# Recognition of a bacterial tRNA methyltransferase by a minibinder

The target was a putative bacterial tRNA (cytidine(34)-2'-O)-methyltransferase.

Target sequence: MLEIVLVEPEIPQNTGNIARTCVAVGARLHLVEPLGFSLDERQVRRAGLDYWPDLALRVWPNLDTLLATLHVPDSQSGIFLATTKGGRTYADVAYPPRTWLFFGKETAGLPAGLLSAHPGQCLRIPMLPGKRSLNLSNAVAVMAYEVLRQHGFPGLKQHGPSEENDGARAPHKEDL

Starting binder sequence: GVEFEVEANSKLEALEKLILKVYDFLDNEMPKPEKYFSEEGKKYRELEHYLVEEYMKVKKEEEQ

Backbone model:
Amino acid sequence: MLEIVLVEPEIPQNTGNIARTCVAVGARLHLVEPLGFSLDERQVRRAGLDYWPDLALRVWPNLDTLLATLHVPDSQSGIFLATTKGGRTYADVAYPPRTWLFFGKETAGLPAGLLSAHPGQCLRIPMLPGKRSLNLSNAVAVMAYEVLRQHGFPGLKQHGPSEENDGARAPHKEDL
Amino acid sequence: GVEFEVEANSKLEALEKLILKVYDFLDNEMPKPEKYFSEEGKKYRELEHYLVEEYMKVKKEEEQ
């Protein structure tokens, strides 16, 4: 089970792109308020396009409430924090069967208090020296697919249509 | 609606078990926006919030 947590996300388009990724791979999306956009159904539908009705979703009033729920029972071994300041590369971790990936707000990342409380769980996506962070939706996709790769892409279609012509079709624009 | 029952040896243990049951119910039975944001979904989200607040209160009292 892959759990994606966005802590106080600010940009609805990023959340919409992440929701599409979550639906595509069967991950659950957690949104920790406050959000930088209205959570009414119309604004979220613009962010999530056609994927919103199929999204597995949780909304939390604050980070402390989510963390208290996760720590009942003791479940910290499966929590990982995405940060450019991470001491470990995201690919050098063995992800447990239930993996929680935390991502911070676009302007400031995750709260420093959270990072300092979990020093061995802070993960970095490698980049060339001097480069800034990735877009939030790209960072989520990169880390999510490493977890999925380690888990063997459970329930995911891993091969395209048959090489035999009876099933071949030109890709639909939405597939690109 | 749905009732949650547990057996426990302490108030803190009872709250832990109830939180897990409500959490699992929401995740398994009401994961999608239509049910999650419904009036029924709201009742269970409010119950979960209440139980978590009670758990935090009791845990703090026992640490004194």

All structures described here, and every gain or loss in binding, were computed rather than measured.

## 1. Ile19Ala + Tyr23Leu + Lys32Arg

In the binder's first helix, Ile19 touched target Val72, while Tyr23 lay against target Arg58, Trp60, Thr69, Arg98 and Trp100 and hydrogen-bonded to Arg98. The binder's loop residue Lys32 met target Asp54.

This variant led to a loss of predicted affinity. No reliable complex emerged, so the cause remained unclear, and the starting design was kept.

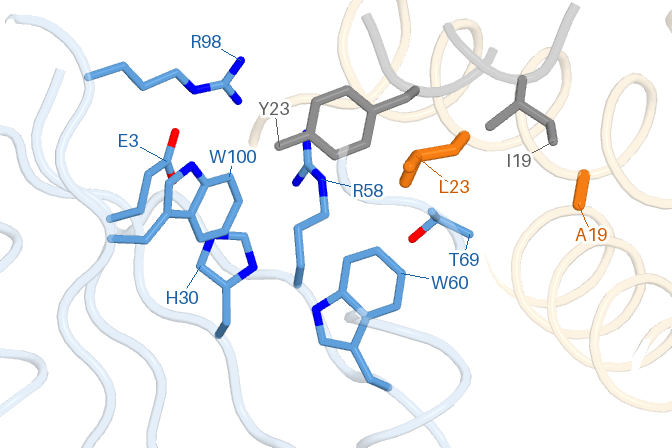
Tyr23Leu and Ile19Ala near target Arg58, Trp60, Thr69 and Arg98, with old side chains gray, new ones orange and target residues blue. In every panel, a dashed line is a polar contact in that particular model; only those that persist from model to model count as bonds in the text.

## 2. Asp27Glu + Phe37His

Binder Asp27, in the first helix, formed salt bridges with target Arg28, Arg58 and Arg98. Phe37, in the second, rested on target Leu57 and Val59.

The pair hurt predicted binding and left the binder's placement uncertain. Histidine may have suited the nonpolar strand residues less well than phenylalanine.

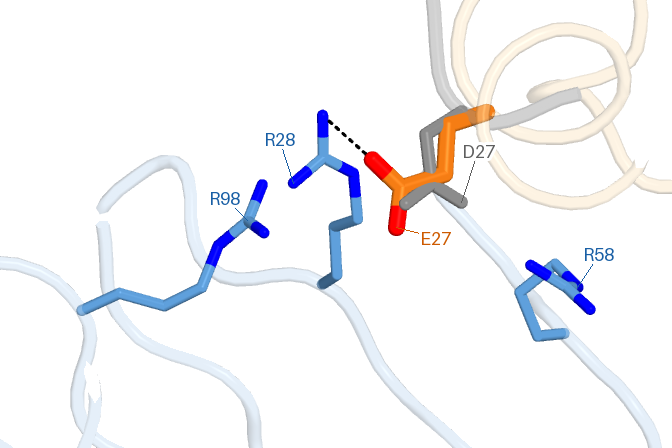
Asp27Glu beside target Arg28, Arg58 and Arg98.

## 3. Leu20Ile + Tyr23Asn

Binder Leu20 covered target Val72 and Pro73. One turn along, Tyr23 spanned the patch around target Arg58, Trp60 and Arg98.

Predicted affinity rose sharply, making this the best design so far. Ile20 kept both contacts, while Asn23 hydrogen-bonded to target Arg58 and touched Thr69. A compact polar group may have fitted beside the arginine better than a bulky ring, though the two edits were not separated.

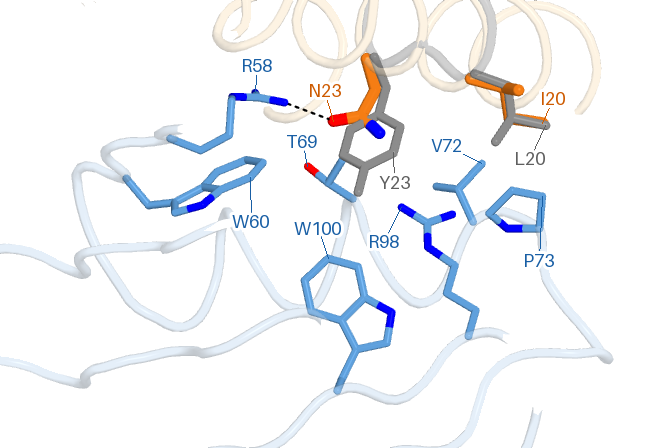
Tyr23Asn and Leu20Ile with target Arg58, Thr69, Val72 and Pro73.

## 4. Ile20Val + Met56Trp

Binder Ile20 sat against target Val72 and Pro73, and Met56, in the third helix, against target Ala68.

The expected effect on affinity was strongly detrimental, and no dependable pose was found. A rigid indole may have been hard to accommodate where flexible methionine had met the target helix.

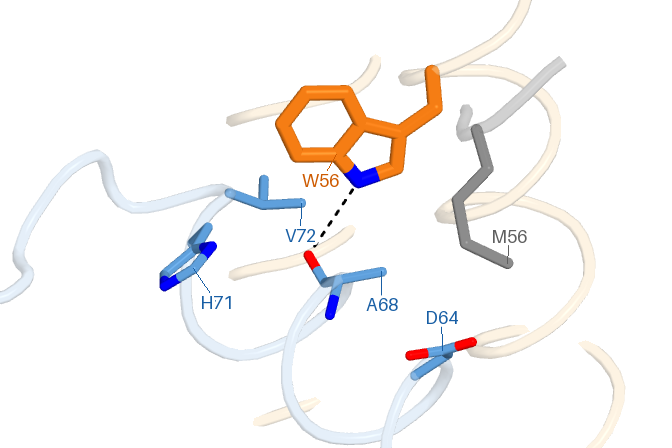
Met56Trp near target Ala68, His71 and Val72.

## 5. Asp27Thr + Asn28Ser + Tyr36Phe

Binder Asp27 paired with the three target arginines, while its neighbor Asn28 only grazed target Arg28. Tyr36, in the second helix, lay on target Arg58 and Val59 and hydrogen-bonded to the Val59 backbone.

Predicted affinity after these edits was greatly reduced, with no trustworthy complex. Removing both a carboxylate and the tyrosine hydroxyl plausibly cost the interface two polar anchors.

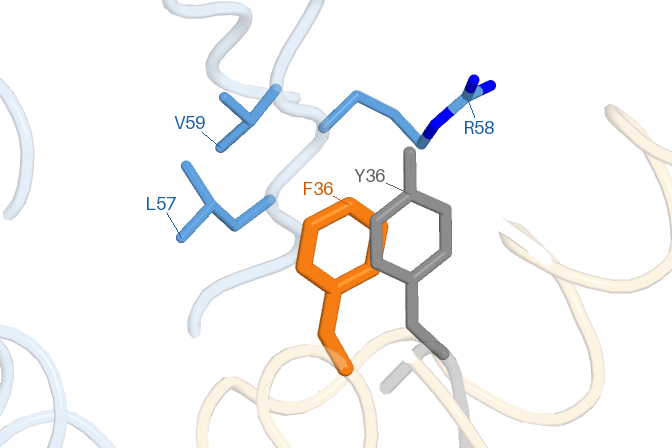
Tyr36Phe beside target Leu57, Arg58 and Val59.

## 6. Glu16Ala + Ile20Val + Tyr55Trp

Binder Glu16, Ile20 and the third helix's Tyr55 all converged on target Val72, with Ile20 also reaching Pro73.

The variant brought a gain in predicted affinity and became the best design so far. Ala16 scarcely reached target Val72, Val20 kept only Pro73, and Trp55 covered both Ala68 and Val72. The larger ring may have taken over nonpolar packing from the shortened residues. Valine was evidently acceptable at position 20, pointing suspicion for variant 4 toward Met56Trp.

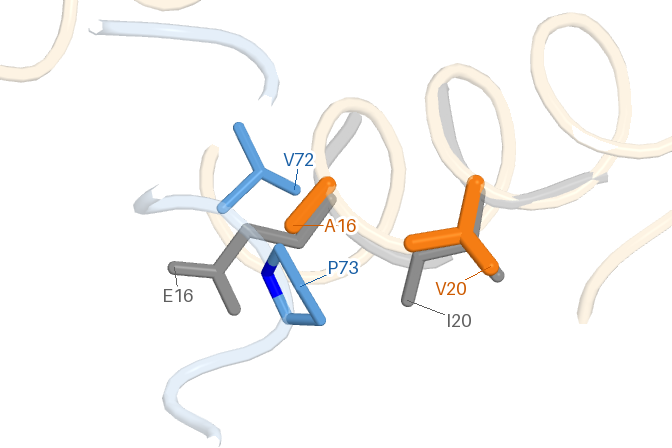
Ile20Val and Glu16Ala at target Val72 and Pro73.

## 7. Phe37Arg + Glu48Ala

Binder Phe37 lay on target Leu57 and Val59. Glu48, in the third helix, formed a salt bridge with target Arg58 and touched Trp60.

Together the edits badly hurt predicted binding, and the binder adopted a different pose. Arg37 met target Pro53 and paired with Asp54, while Ala48 held no lasting contact. The new salt bridge apparently could not replace the interactions that had positioned both helices.

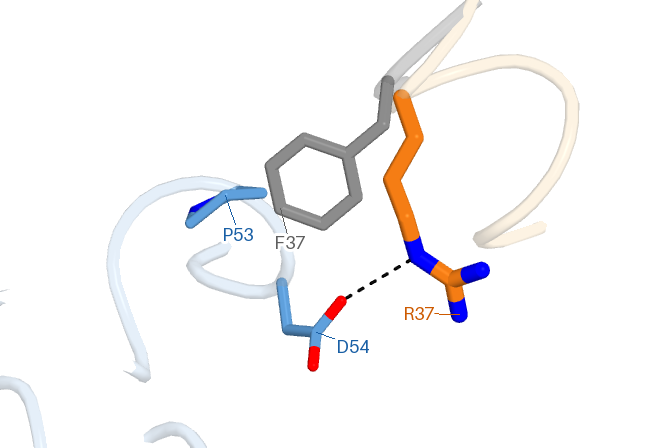
Phe37Arg near target Pro53 and Asp54, with the old binder laid onto the new pose.

## 8. Asp27Gln + Lys32Arg + Trp55Ile

Binder Asp27 engaged the target's arginine cluster, Lys32 touched target Asp54, and Trp55 covered target Ala68 and Val72.

Predicted affinity fell steeply, and the binder could not be placed with confidence. Loss of the negative charge, loss of the broad ring, or both could have been responsible.

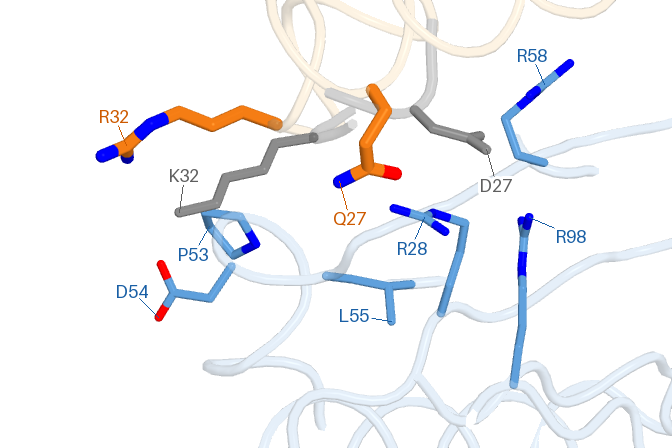
Asp27Gln and Lys32Arg near target Arg28, Asp54, Arg58 and Arg98, with the variant laid onto the earlier pose.

## 9. Asp27Glu + Glu48His

Binder Asp27 and Glu48 both formed salt bridges with target Arg58. Asp27 also paired with target Arg28 and Arg98, and Glu48 touched Trp60.

The expected effect on affinity was beneficial, and this became the best design so far. Glu27 retained the bridges to target Arg28 and Arg98, while His48 lay against Trp60 and Thr69 and hydrogen-bonded to the latter. Neither formed a salt bridge with Arg58. The imidazole probably suited a site with both aromatic and polar partners. Since Asp27Glu had also appeared in variant 2, that earlier loss may have reflected Phe37His or the different background.

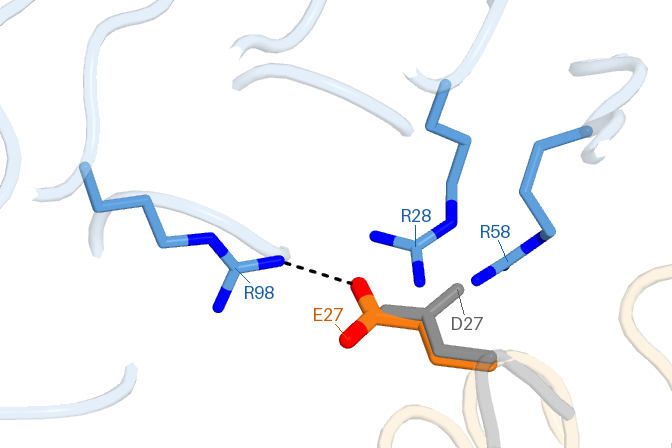
Asp27Glu among target Arg28, Arg58 and Arg98.

## 10. Leu26Phe + His48Tyr

Binder Leu26, in the first helix, leaned on target Arg58, and His48 sat against target Trp60 and Thr69.

Modelled affinity afterward was much reduced, and no credible pose remained. Both replacements were larger and may have crowded this part of the interface.

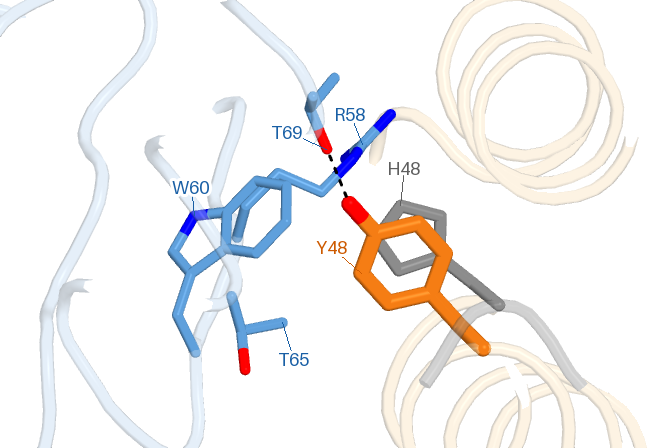
His48Tyr near target Arg58, Trp60, Thr65 and Thr69.

## 11. His49Leu + Met56Trp

Along the binder's third helix, His49 touched target Pro61 and Met56 touched target Ala68.

The result was a loss of predicted affinity. Both new residues kept those partners, but binder Ile19 lost target Val72. As in variant 4, tryptophan at position 56 may have disturbed neighboring packing.

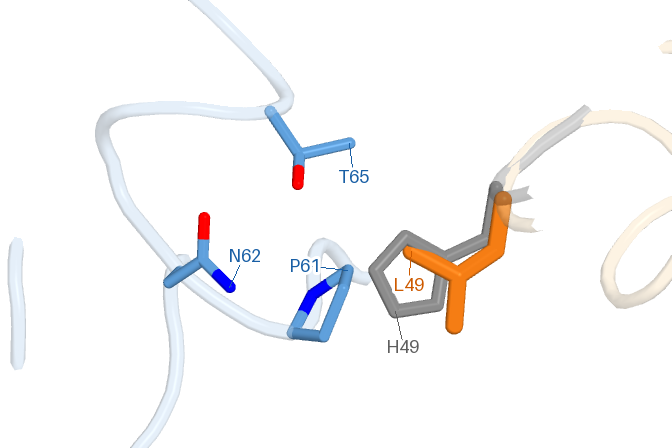
His49Leu beside target Pro61, Asn62 and Thr65.

## 12. Glu27Asp + Lys32Gly + Pro33Tyr

Binder Glu27 bridged target Arg28 and Arg98, and Lys32 touched target Asp54. Pro33, at the start of the second helix, rested on target Trp52.

These edits hurt predicted binding. Asp27 paired with target Arg28 and Arg58, Gly32 made no stable contact, and Tyr33 reached target Val44 and the Leu39 backbone. Binder Asn23 gained a backbone hydrogen bond with target Arg58, but binder Pro31 lost both target Ala56 and its backbone bond to Leu57. Replacing lysine and proline probably loosened the loop.

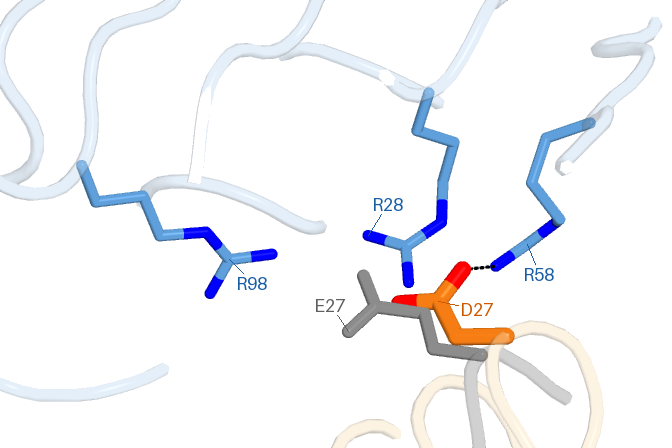
Glu27Asp with target Arg28, Arg58 and Arg98.

## 13. Glu27Met + Val52Ile

Binder Glu27 held its two salt bridges, and Val52, in the third helix, touched target Thr65.

Predicted affinity dropped a long way. Met27 lay against target Arg28 and Arg58 without a charge to pair with them, the likeliest cause, while Ile52 kept Thr65. Binder His48 also switched its hydrogen bond from target Thr69 to Arg58, and binder Val20 lost target Pro73.

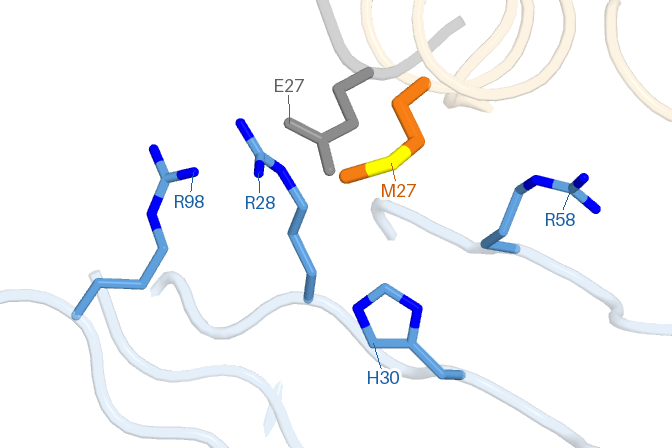
Glu27Met amid target Arg28, Arg58 and Arg98.

## 14. Val20Leu + Lys32Gly

Binder Val20 touched target Pro73, and Lys32 met target Asp54.

The computed effect on affinity was severely detrimental. Leu20 reached both target Val72 and Pro73, but Gly32 only brushed target Leu55, and binder Pro31 again lost target Ala56. The recurrence suggested that glycine unsettled the loop, although leucine might also have fitted poorly alongside binder Trp55.

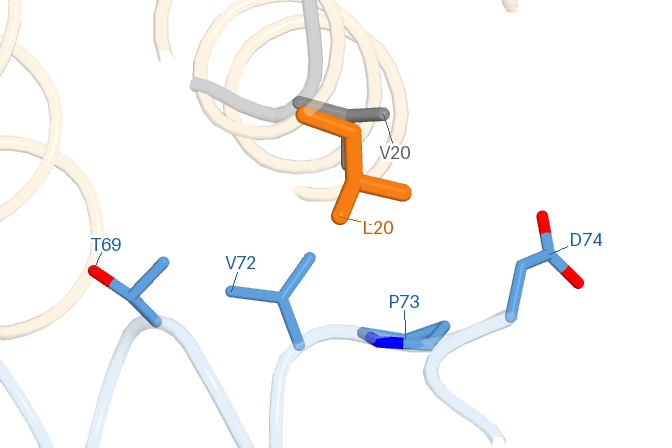
Val20Leu at target Val72 and Pro73.

## 15. Pro33Ser + Trp55Asn

Binder Pro33 rested on target Trp52, and Trp55 on target Ala68 and Val72.

Expected affinity after the edits was far lower, with no well-defined complex. Small polar residues presumably could not supply the nonpolar surface that the two rings had offered.

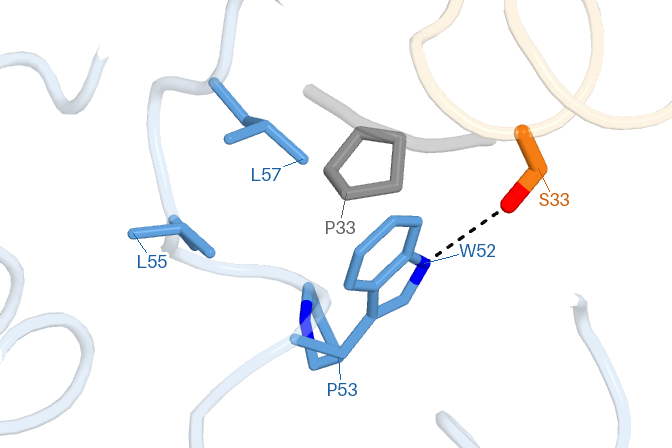
Pro33Ser near target Trp52, Pro53 and Leu57.

## 16. Pro31Ser + Phe37Tyr

The binder's loop residue Pro31 touched target Ala56 and shared a backbone hydrogen bond with Leu57. Binder Phe37 contacted target Trp52, Leu57 and Val59.

This variant gave a loss of predicted affinity. Ser31 preserved the loop contacts. Tyr37 kept target Trp52 but left Leu57 and Val59, hydrogen-bonding to the Leu39 backbone. Binder Tyr36 lost target Arg58 and its bond to the Val59 backbone. The added hydroxyl may have drawn the helix away from the strand, a cost that new contacts from binder Lys32, His48 and His49 did not offset.

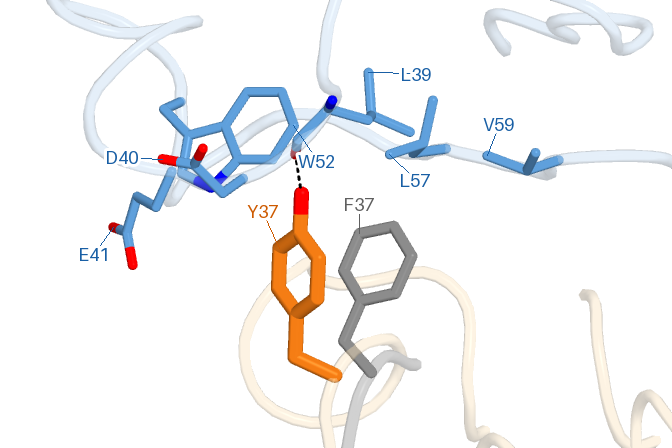
Phe37Tyr among target Leu39, Trp52, Leu57 and Val59.

## What the target asks of a binder

The best design overall was variant 9, which carried Glu16Ala + Leu20Val + Tyr23Asn + Asp27Glu + Glu48His + Tyr55Trp relative to the start. Its predicted binding was far stronger, and its interface was modelled with confidence.

Final binder sequence: GVEFEVEANSKLEALAKLIVKVNDFLENEMPKPEKYFSEEGKKYRELHHYLVEEWMKVKKEEEQ

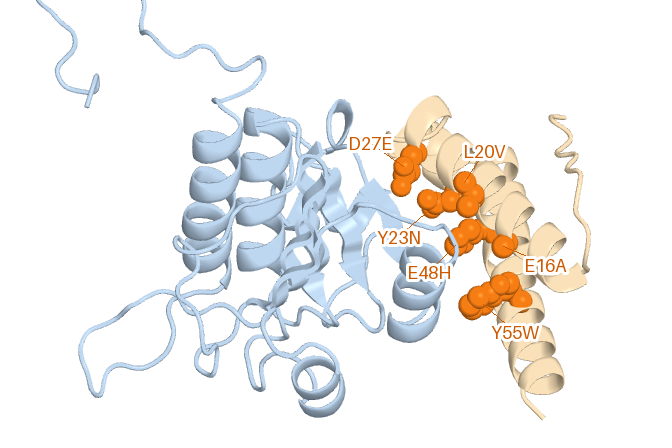
The final complex, with the target pale blue, the binder pale orange and side chains that differ from the start as orange spheres.

At the polar center, the predictions favored an acid at binder position 27 facing target Arg28 and Arg98, a compact asparagine at 23 bonding to target Arg58, and histidine at 48 against target Trp60 and Thr69. Along target residues 52 to 59, they favored retaining binder Pro31, Lys32, Pro33, Tyr36 and Phe37, which combined backbone hydrogen bonds with ring packing. Over target Ala68, Val72 and Pro73, they favored tryptophan at binder position 55, supported by Ile19, Val20 and Met56.

Predicted binding suffered in variants with a neutral residue at binder position 27, glycine at 32, more polar side chains at 37, smaller ones at 55, or extra bulk at 26, 48 and 56. Because edits always came in groups, these preferences remained inferences from combinations.